Researcher: The target is a hemerythrin domain-containing protein from Actinomycetes, possibly a single domain of it: MEDLFRRMRSVEADRAAALEEFSALLVAHGEAEENKVYGALKRFRDIDDDEVEHGSEEHAEGNEALLALLEVDEVGSDTWDEKLEDLVEAVTHHLDEEERTILNGARENVPDERRAELAGAFLEERARQLDSGCGDIENVRKIVNR

The starting minibinder is: GMSPEAALREALRELAKYRAKARRRYERSYKRKVKKKGRPLTEEEKAALRARLDREMAYAVRRAKRIFLRRLRQ

This is the structural model for those sequences.
Amino acid sequence: MEDLFRRMRSVEADRAAALEEFSALLVAHGEAEENKVYGALKRFRDIDDDEVEHGSEEHAEGNEALLALLEVDEVGSDTWDEKLEDLVEAVTHHLDEEERTILNGARENVPDERRAELAGAFLEERARQLDSGCGDIENVRKIVNR
Amino acid sequence: GMSPEAALREALRELAKYRAKARRRYERSYKRKVKKKGRPLTEEEKAALRARLDREMAYAVRRAKRIFLRRLRQ
Repeated sequence: MEDLFRRMRSVEADRAAALEEFSALLVAHGEAEENKVYGALKRFRDIDDDEVEHGSEEHAEGNEALLALLEVDEVGSDTWDEKLEDLVEAVTHHLDEEERTILNGARENVPDERRAELAGAFLEERARQLDSGCGDIENVRKIVNR
Repeated sequence: GMSPEAALREALRELAKYRAKARRRYERSYKRKVKKKGRPLTEEEKAALRARLDREMAYAVRRAKRIFLRRLRQ
């Protein structure tokens, strides 16, 4: 994701194409976690449900920031740059918190075989999401409004 | 854009709301862990929850600063 942030900021890169790639990756990541990982993690005795619920709130916050950027007409305008920085901050915070809390909790409290099953389910769902064109603005609107 | 005073007031309001939410989450998590474990939390467990709260508070400040600067430019 860091390379896409760089490309979305660069006046020399195709910023719209970078955003399109980023949107698909962010939505696929969040949907795969919501659909295949978060619920399954809550079934384990020592998983912190509030950490998982906070992760879902951060997905929503990130999707809201993504939609706000996708809705800006002029790529590279001052408004576009402001919405981009909102998005980068929200996503960076989420990924850092998820690693420190949810994923660390899973490593400590979920047996290795079960974690491998969840990782496989995540990757399958992420691939399905990416193949569906999940980053399209109409789908992002649907996600933000559900 | 907004006057410096108005921009600061809005940023501080958003900061307060975010911090209140983070504190409530911390308090709920603390209580749920004690209940689930059936014992008081260890110092390590308490430190982990405090560290999480501290990171959320720092994020809240960064978020409020961006709100302030954005409103000044508008």

Modeller: All structures here are computed rather than measured, so every effect on binding is a prediction.

Researcher: What does K36P do in the binder's first helix?

Modeller: Predicted binding is weaker. Lys36 rests against target Arg45 and hydrogen-bonds to the backbone of Arg45 and Ile47. With proline, the binder has no reliable placement. Proline cannot donate those bonds and may also disrupt the helix.

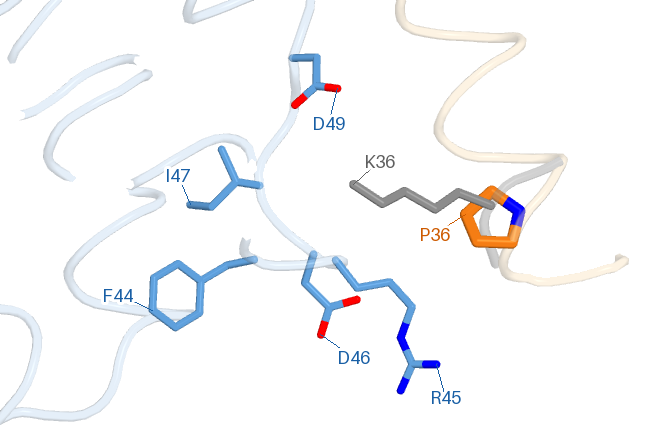
K36P near target Arg45, Ile47 and Asp49, with the old side chain gray, the new one orange and target residues blue. Throughout, dashed lines are the polar contacts of just the one model drawn; the text follows the consensus of the predictions, so the two can differ.

Researcher: And R55L, in the second helix?

Modeller: It scores below the starting design. Arg55 forms a salt bridge with target Glu97 and lies against Arg100, despite their like charges. The leucine variant docks uncertainly, suggesting that the bridge outweighs the repulsion.

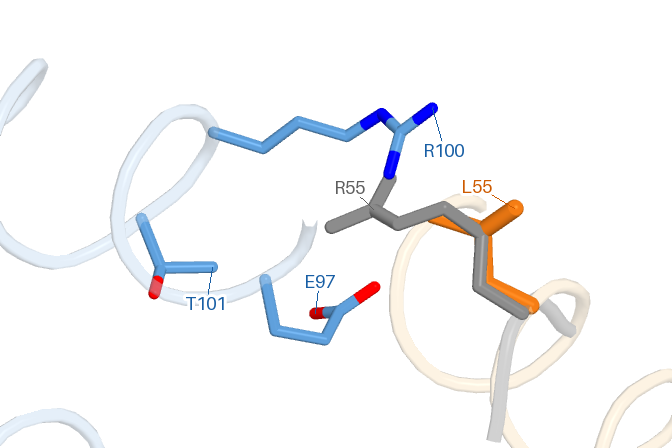
R55L overlaid on the earlier pose, near target Glu97 and Arg100.

Researcher: What about R25Y+R62E+R70Q, across both helices?

Modeller: A predicted loss, with no dependable pose. Arg25 had bonded to target His54 and Glu57, Arg70 had paired with Asp86, and Arg62 had only grazed Glu89 and His93. Losing so much positive charge may hurt against an acidic surface, but no single change can be blamed.

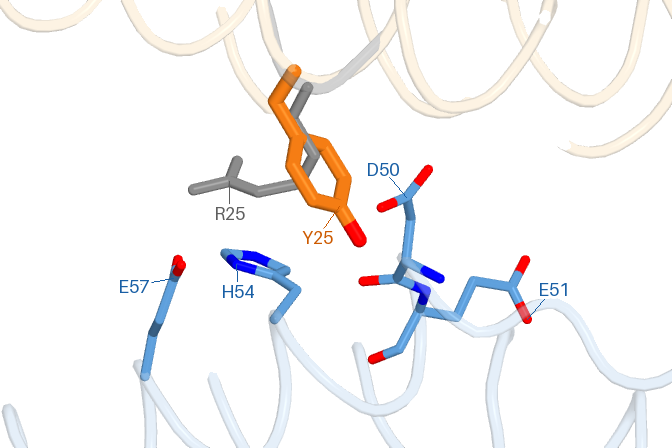
R25Y overlaid on the earlier pose, near target His54 and Glu57.

Researcher: How does R13A+R28H fare in the first helix?

Modeller: The calculation favors it, and it becomes the working design. Position 13 makes no lasting contact either way. His28 leans on target Asp50, where Arg28 made a salt bridge, while binder Arg32 moves from Asp50 and Glu53 to Asp49. That rearrangement may help, though the two changes cannot be separated.

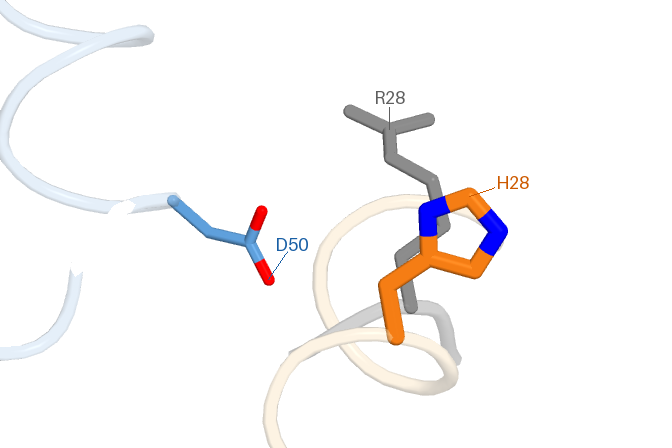
R28H beside target Asp50.

Researcher: What follows from Y18F+R32K+E56K?

Modeller: A predicted gain, so all three carry forward. In the second helix, Glu56 hydrogen-bonded to target His54 and His93 but sat near the like-charged Glu58 and Glu97. Lys56 instead bridges to Glu58 and Glu61 and lies against His93. In the first helix, Lys32 keeps the Asp49 bridge and adds Glu53, while Phe18 loses tyrosine's faint contacts. Turning repulsion into attraction is a plausible cause, although this step does not isolate it.

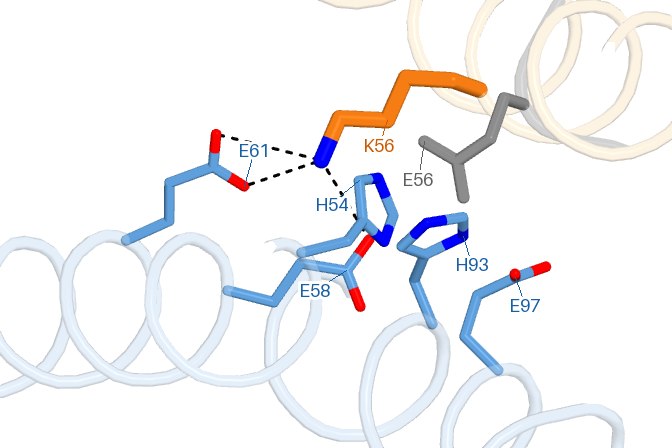
E56K among target Glu58, Glu61 and His93.

Researcher: What happens with K36F+Y59W, one change in each helix?

Modeller: Predicted binding is much weaker. Lys36 by now pairs with target Asp49, and Tyr59 sits against Glu89 and His93. The variant finds no convincing pose. Phenylalanine cannot form the salt bridge and tryptophan may be too bulky, so either could be responsible.

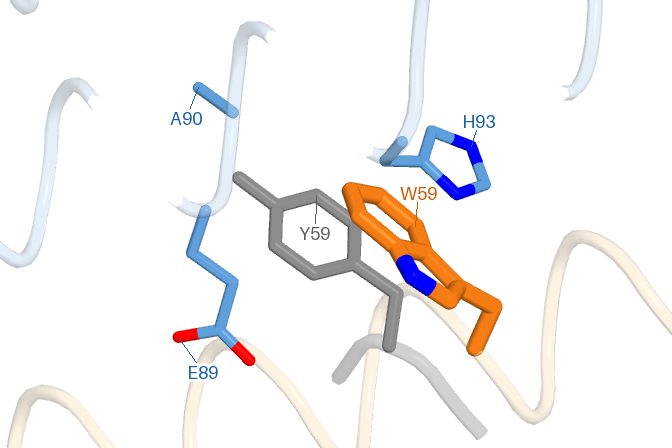
Y59W overlaid on the earlier pose, near target Glu89, Ala90 and His93.

Researcher: And E10D, early in the first helix?

Modeller: It scores about level, and the working design stands. Neither acid holds any contact with the target. Binder Arg62 comes to rest on target Glu89, to no evident benefit.

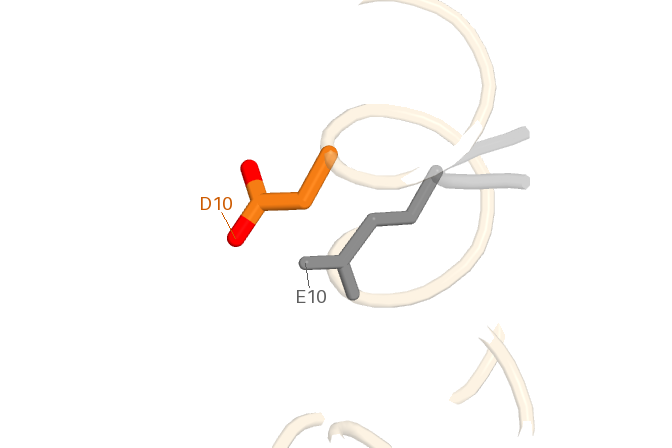
E10D, with no target residue close enough to draw.

Researcher: What does R70A do, late in the second helix?

Modeller: It scores above the working design and replaces it. Arg70 bridged to target Glu82 and Asp86, whereas alanine simply nestles against Glu82. Elsewhere, binder Lys33 gains a bridge to Asp50. The contacts do not clearly explain the gain, but they suggest that some salt bridges are expendable.

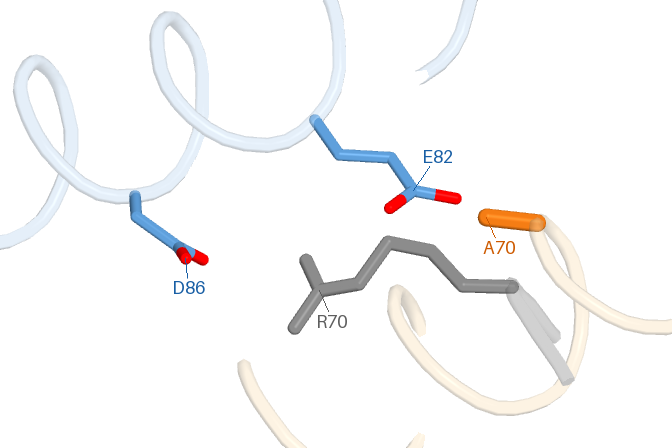
R70A beside target Glu82 and Asp86.

Researcher: How about R52H, earlier in that helix?

Modeller: The calculation strongly disfavors it. Arg52 pairs with target Asp50 and lies against His54; with histidine, the binder's position becomes uncertain. A shorter, mostly neutral side chain probably cannot supply the same reach and charge.

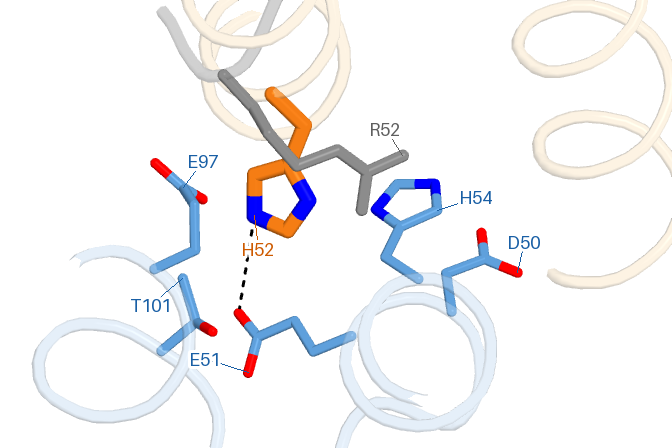
R52H near target Asp50 and His54.

Researcher: What comes of R25H+R55E?

Modeller: A large predicted loss, again without a trustworthy pose. Arg25 had bridged to target Asp50, Glu53 and Glu57, and Arg55 to Glu97. Glutamate at 55 would probably repel Glu97, which fits the earlier leucine result, but His25 may contribute too.

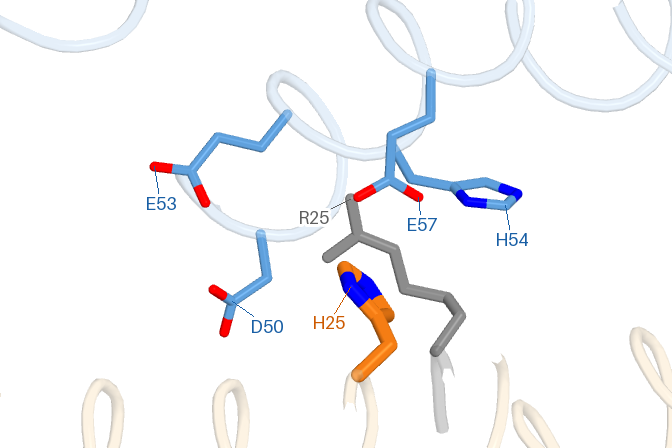
R25H near target Asp50, Glu53 and Glu57.

Researcher: And R52Y+R62H, both in the second helix?

Modeller: It scores below the working design. Tyr52 lies against target His54, Glu58, His93 and Glu97 and hydrogen-bonds to Glu58, but gives up the Asp50 bridge. His62 loses a marginal touch on Glu89. The binder shifts, trading some bridges for others. Broader contact apparently does not replace arginine at 52, though the second change clouds that inference.

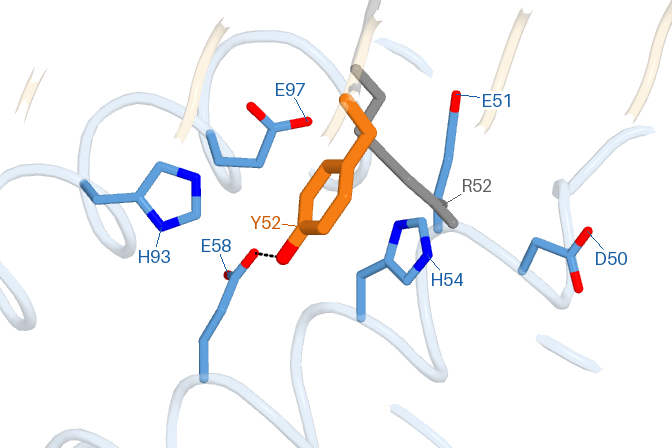
R52Y among target Asp50, His54, Glu58, His93 and Glu97.

Researcher: What about R25K+L49Y+Q74Y?

Modeller: Predicted binding is far weaker. Lys25 keeps only target Glu57 of arginine's partners. Tyr49, in the second helix, presses on Asp50, which leucine only brushed. At the binder's tail, Tyr74 trades a hydrogen bond to Glu82 for contact with Asp78. Binder Lys21, Lys32 and Arg71 also lose salt bridges, and the cause cannot be narrowed to one change.

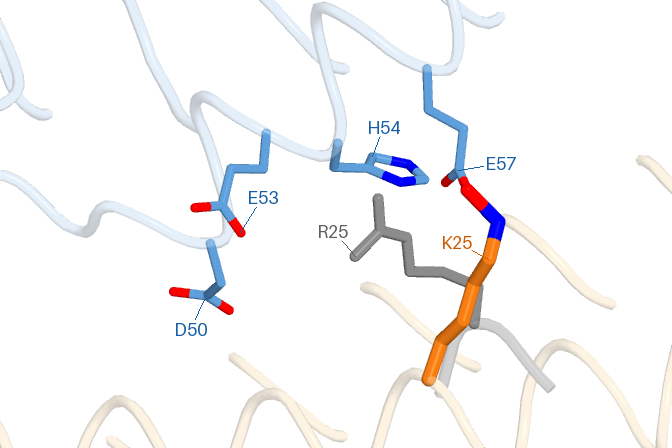
R25K near target Asp50, Glu53 and Glu57.

Researcher: How does R23Y do, in the first helix?

Modeller: It is favored by the calculation and joins the working design. Neither residue engages the target consistently, and binder Lys36 merely stops nestling against target Asp49. The contacts leave this gain unexplained.

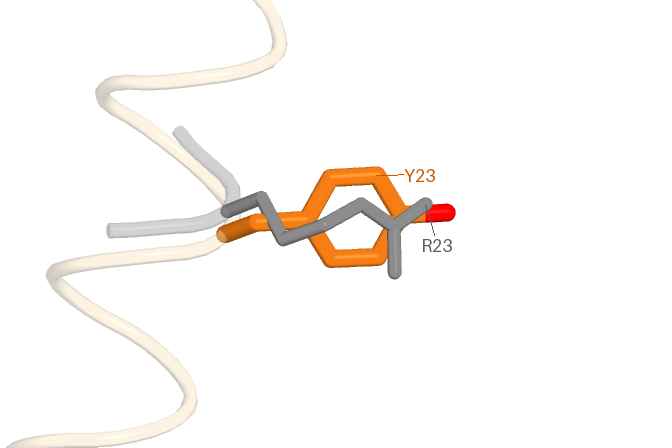
R23Y, with no target residue near enough to show.

Researcher: And R66N, in the second helix?

Modeller: Predicted binding is essentially unchanged, so the working design keeps arginine. Arg66 lies along target Glu85 and bridges to Asp86 and Glu89. Asparagine only skims Glu89, while binder Gln74 picks up contact with Asp78. Those bridges appear dispensable.

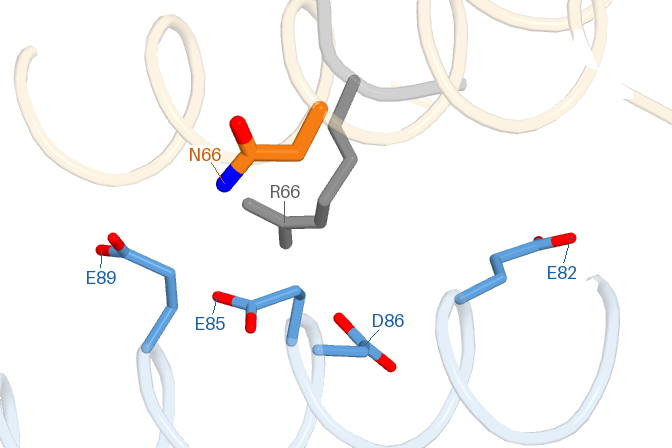
R66N near target Glu85, Asp86 and Glu89.

Researcher: What does R25S do?

Modeller: It gives a predicted gain and carries forward. Arg25 bridged to target Asp50, Glu53 and Glu57 and leaned on His54; serine simply hydrogen-bonds to Glu57. Binder Arg63 gains a bridge to Asp86 as Lys32 loses its own to Asp49. A small polar residue may let the helices seat better. So the earlier losses involving position 25 need not mean it requires arginine.

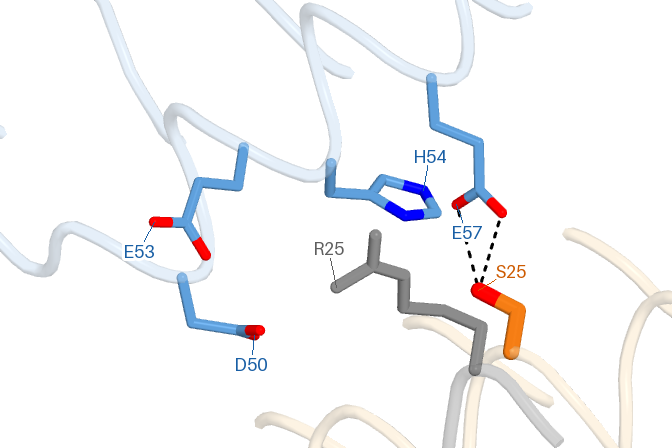
R25S near target Asp50, Glu53, His54 and Glu57.

Researcher: What about K56L?

Modeller: It scores far below the working design, and no pose is reliable. Lys56 bridges to target Glu58 and Glu61 while touching His93. Leucine offers those acids no countercharge, and this lone change suggests that lysine's charge matters.

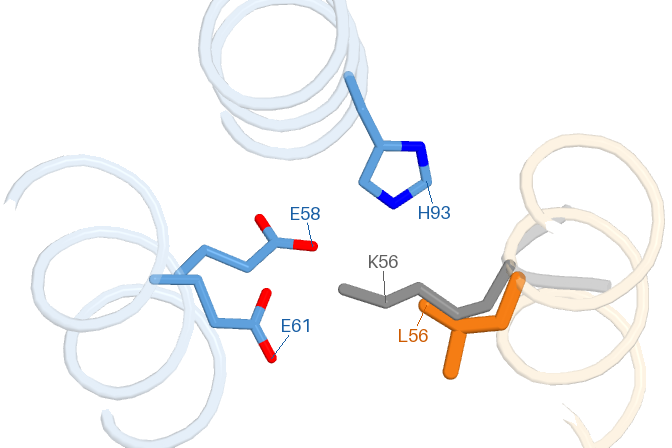
K56L overlaid on the earlier pose, near target Glu58, Glu61 and His93.

Researcher: Which design comes out best overall?

Modeller: The one carrying R13A+Y18F+R23Y+R25S+R28H+R32K+E56K+R70A. Its predicted binding is far stronger than the starting design's, and its interface is modelled with confidence: GMSPEAALREALAELAKFRAKAYRSYEHSYKKKVKKKGRPLTEEEKAALRARLDRKMAYAVRRAKRIFLARLRQ

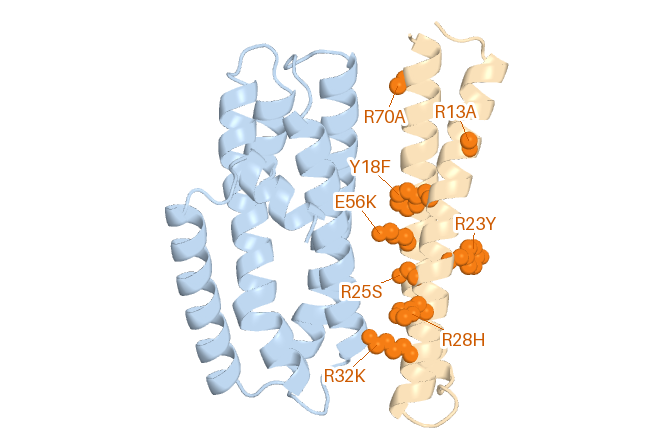
The final complex, with the target pale blue, the binder pale orange and side chains that differ from the start as orange spheres.

Researcher: What does this target want from a binder?

Modeller: The predictions favor long, positively charged side chains at particular spots on its acidic surface. The clearest are binder Arg52 against target Asp50 and His54, Arg55 against Glu97, and Lys56 between Glu58 and Glu61. In the first helix, binder Lys32, Lys33 and Lys36 meet target Glu53, Asp48 and Asp49, respectively. Binder Tyr59 supplies an aromatic surface against target Glu89, Ala90 and His93, though its role is never tested alone.

Positive charge is not favored everywhere. The calculation prefers a small polar serine at binder position 25 and alanine at 70, and tolerates asparagine at 66. It argues against proline at 36, against giving up the positive charge at 52, 55 or 56, and against judging a design by how many salt bridges it makes.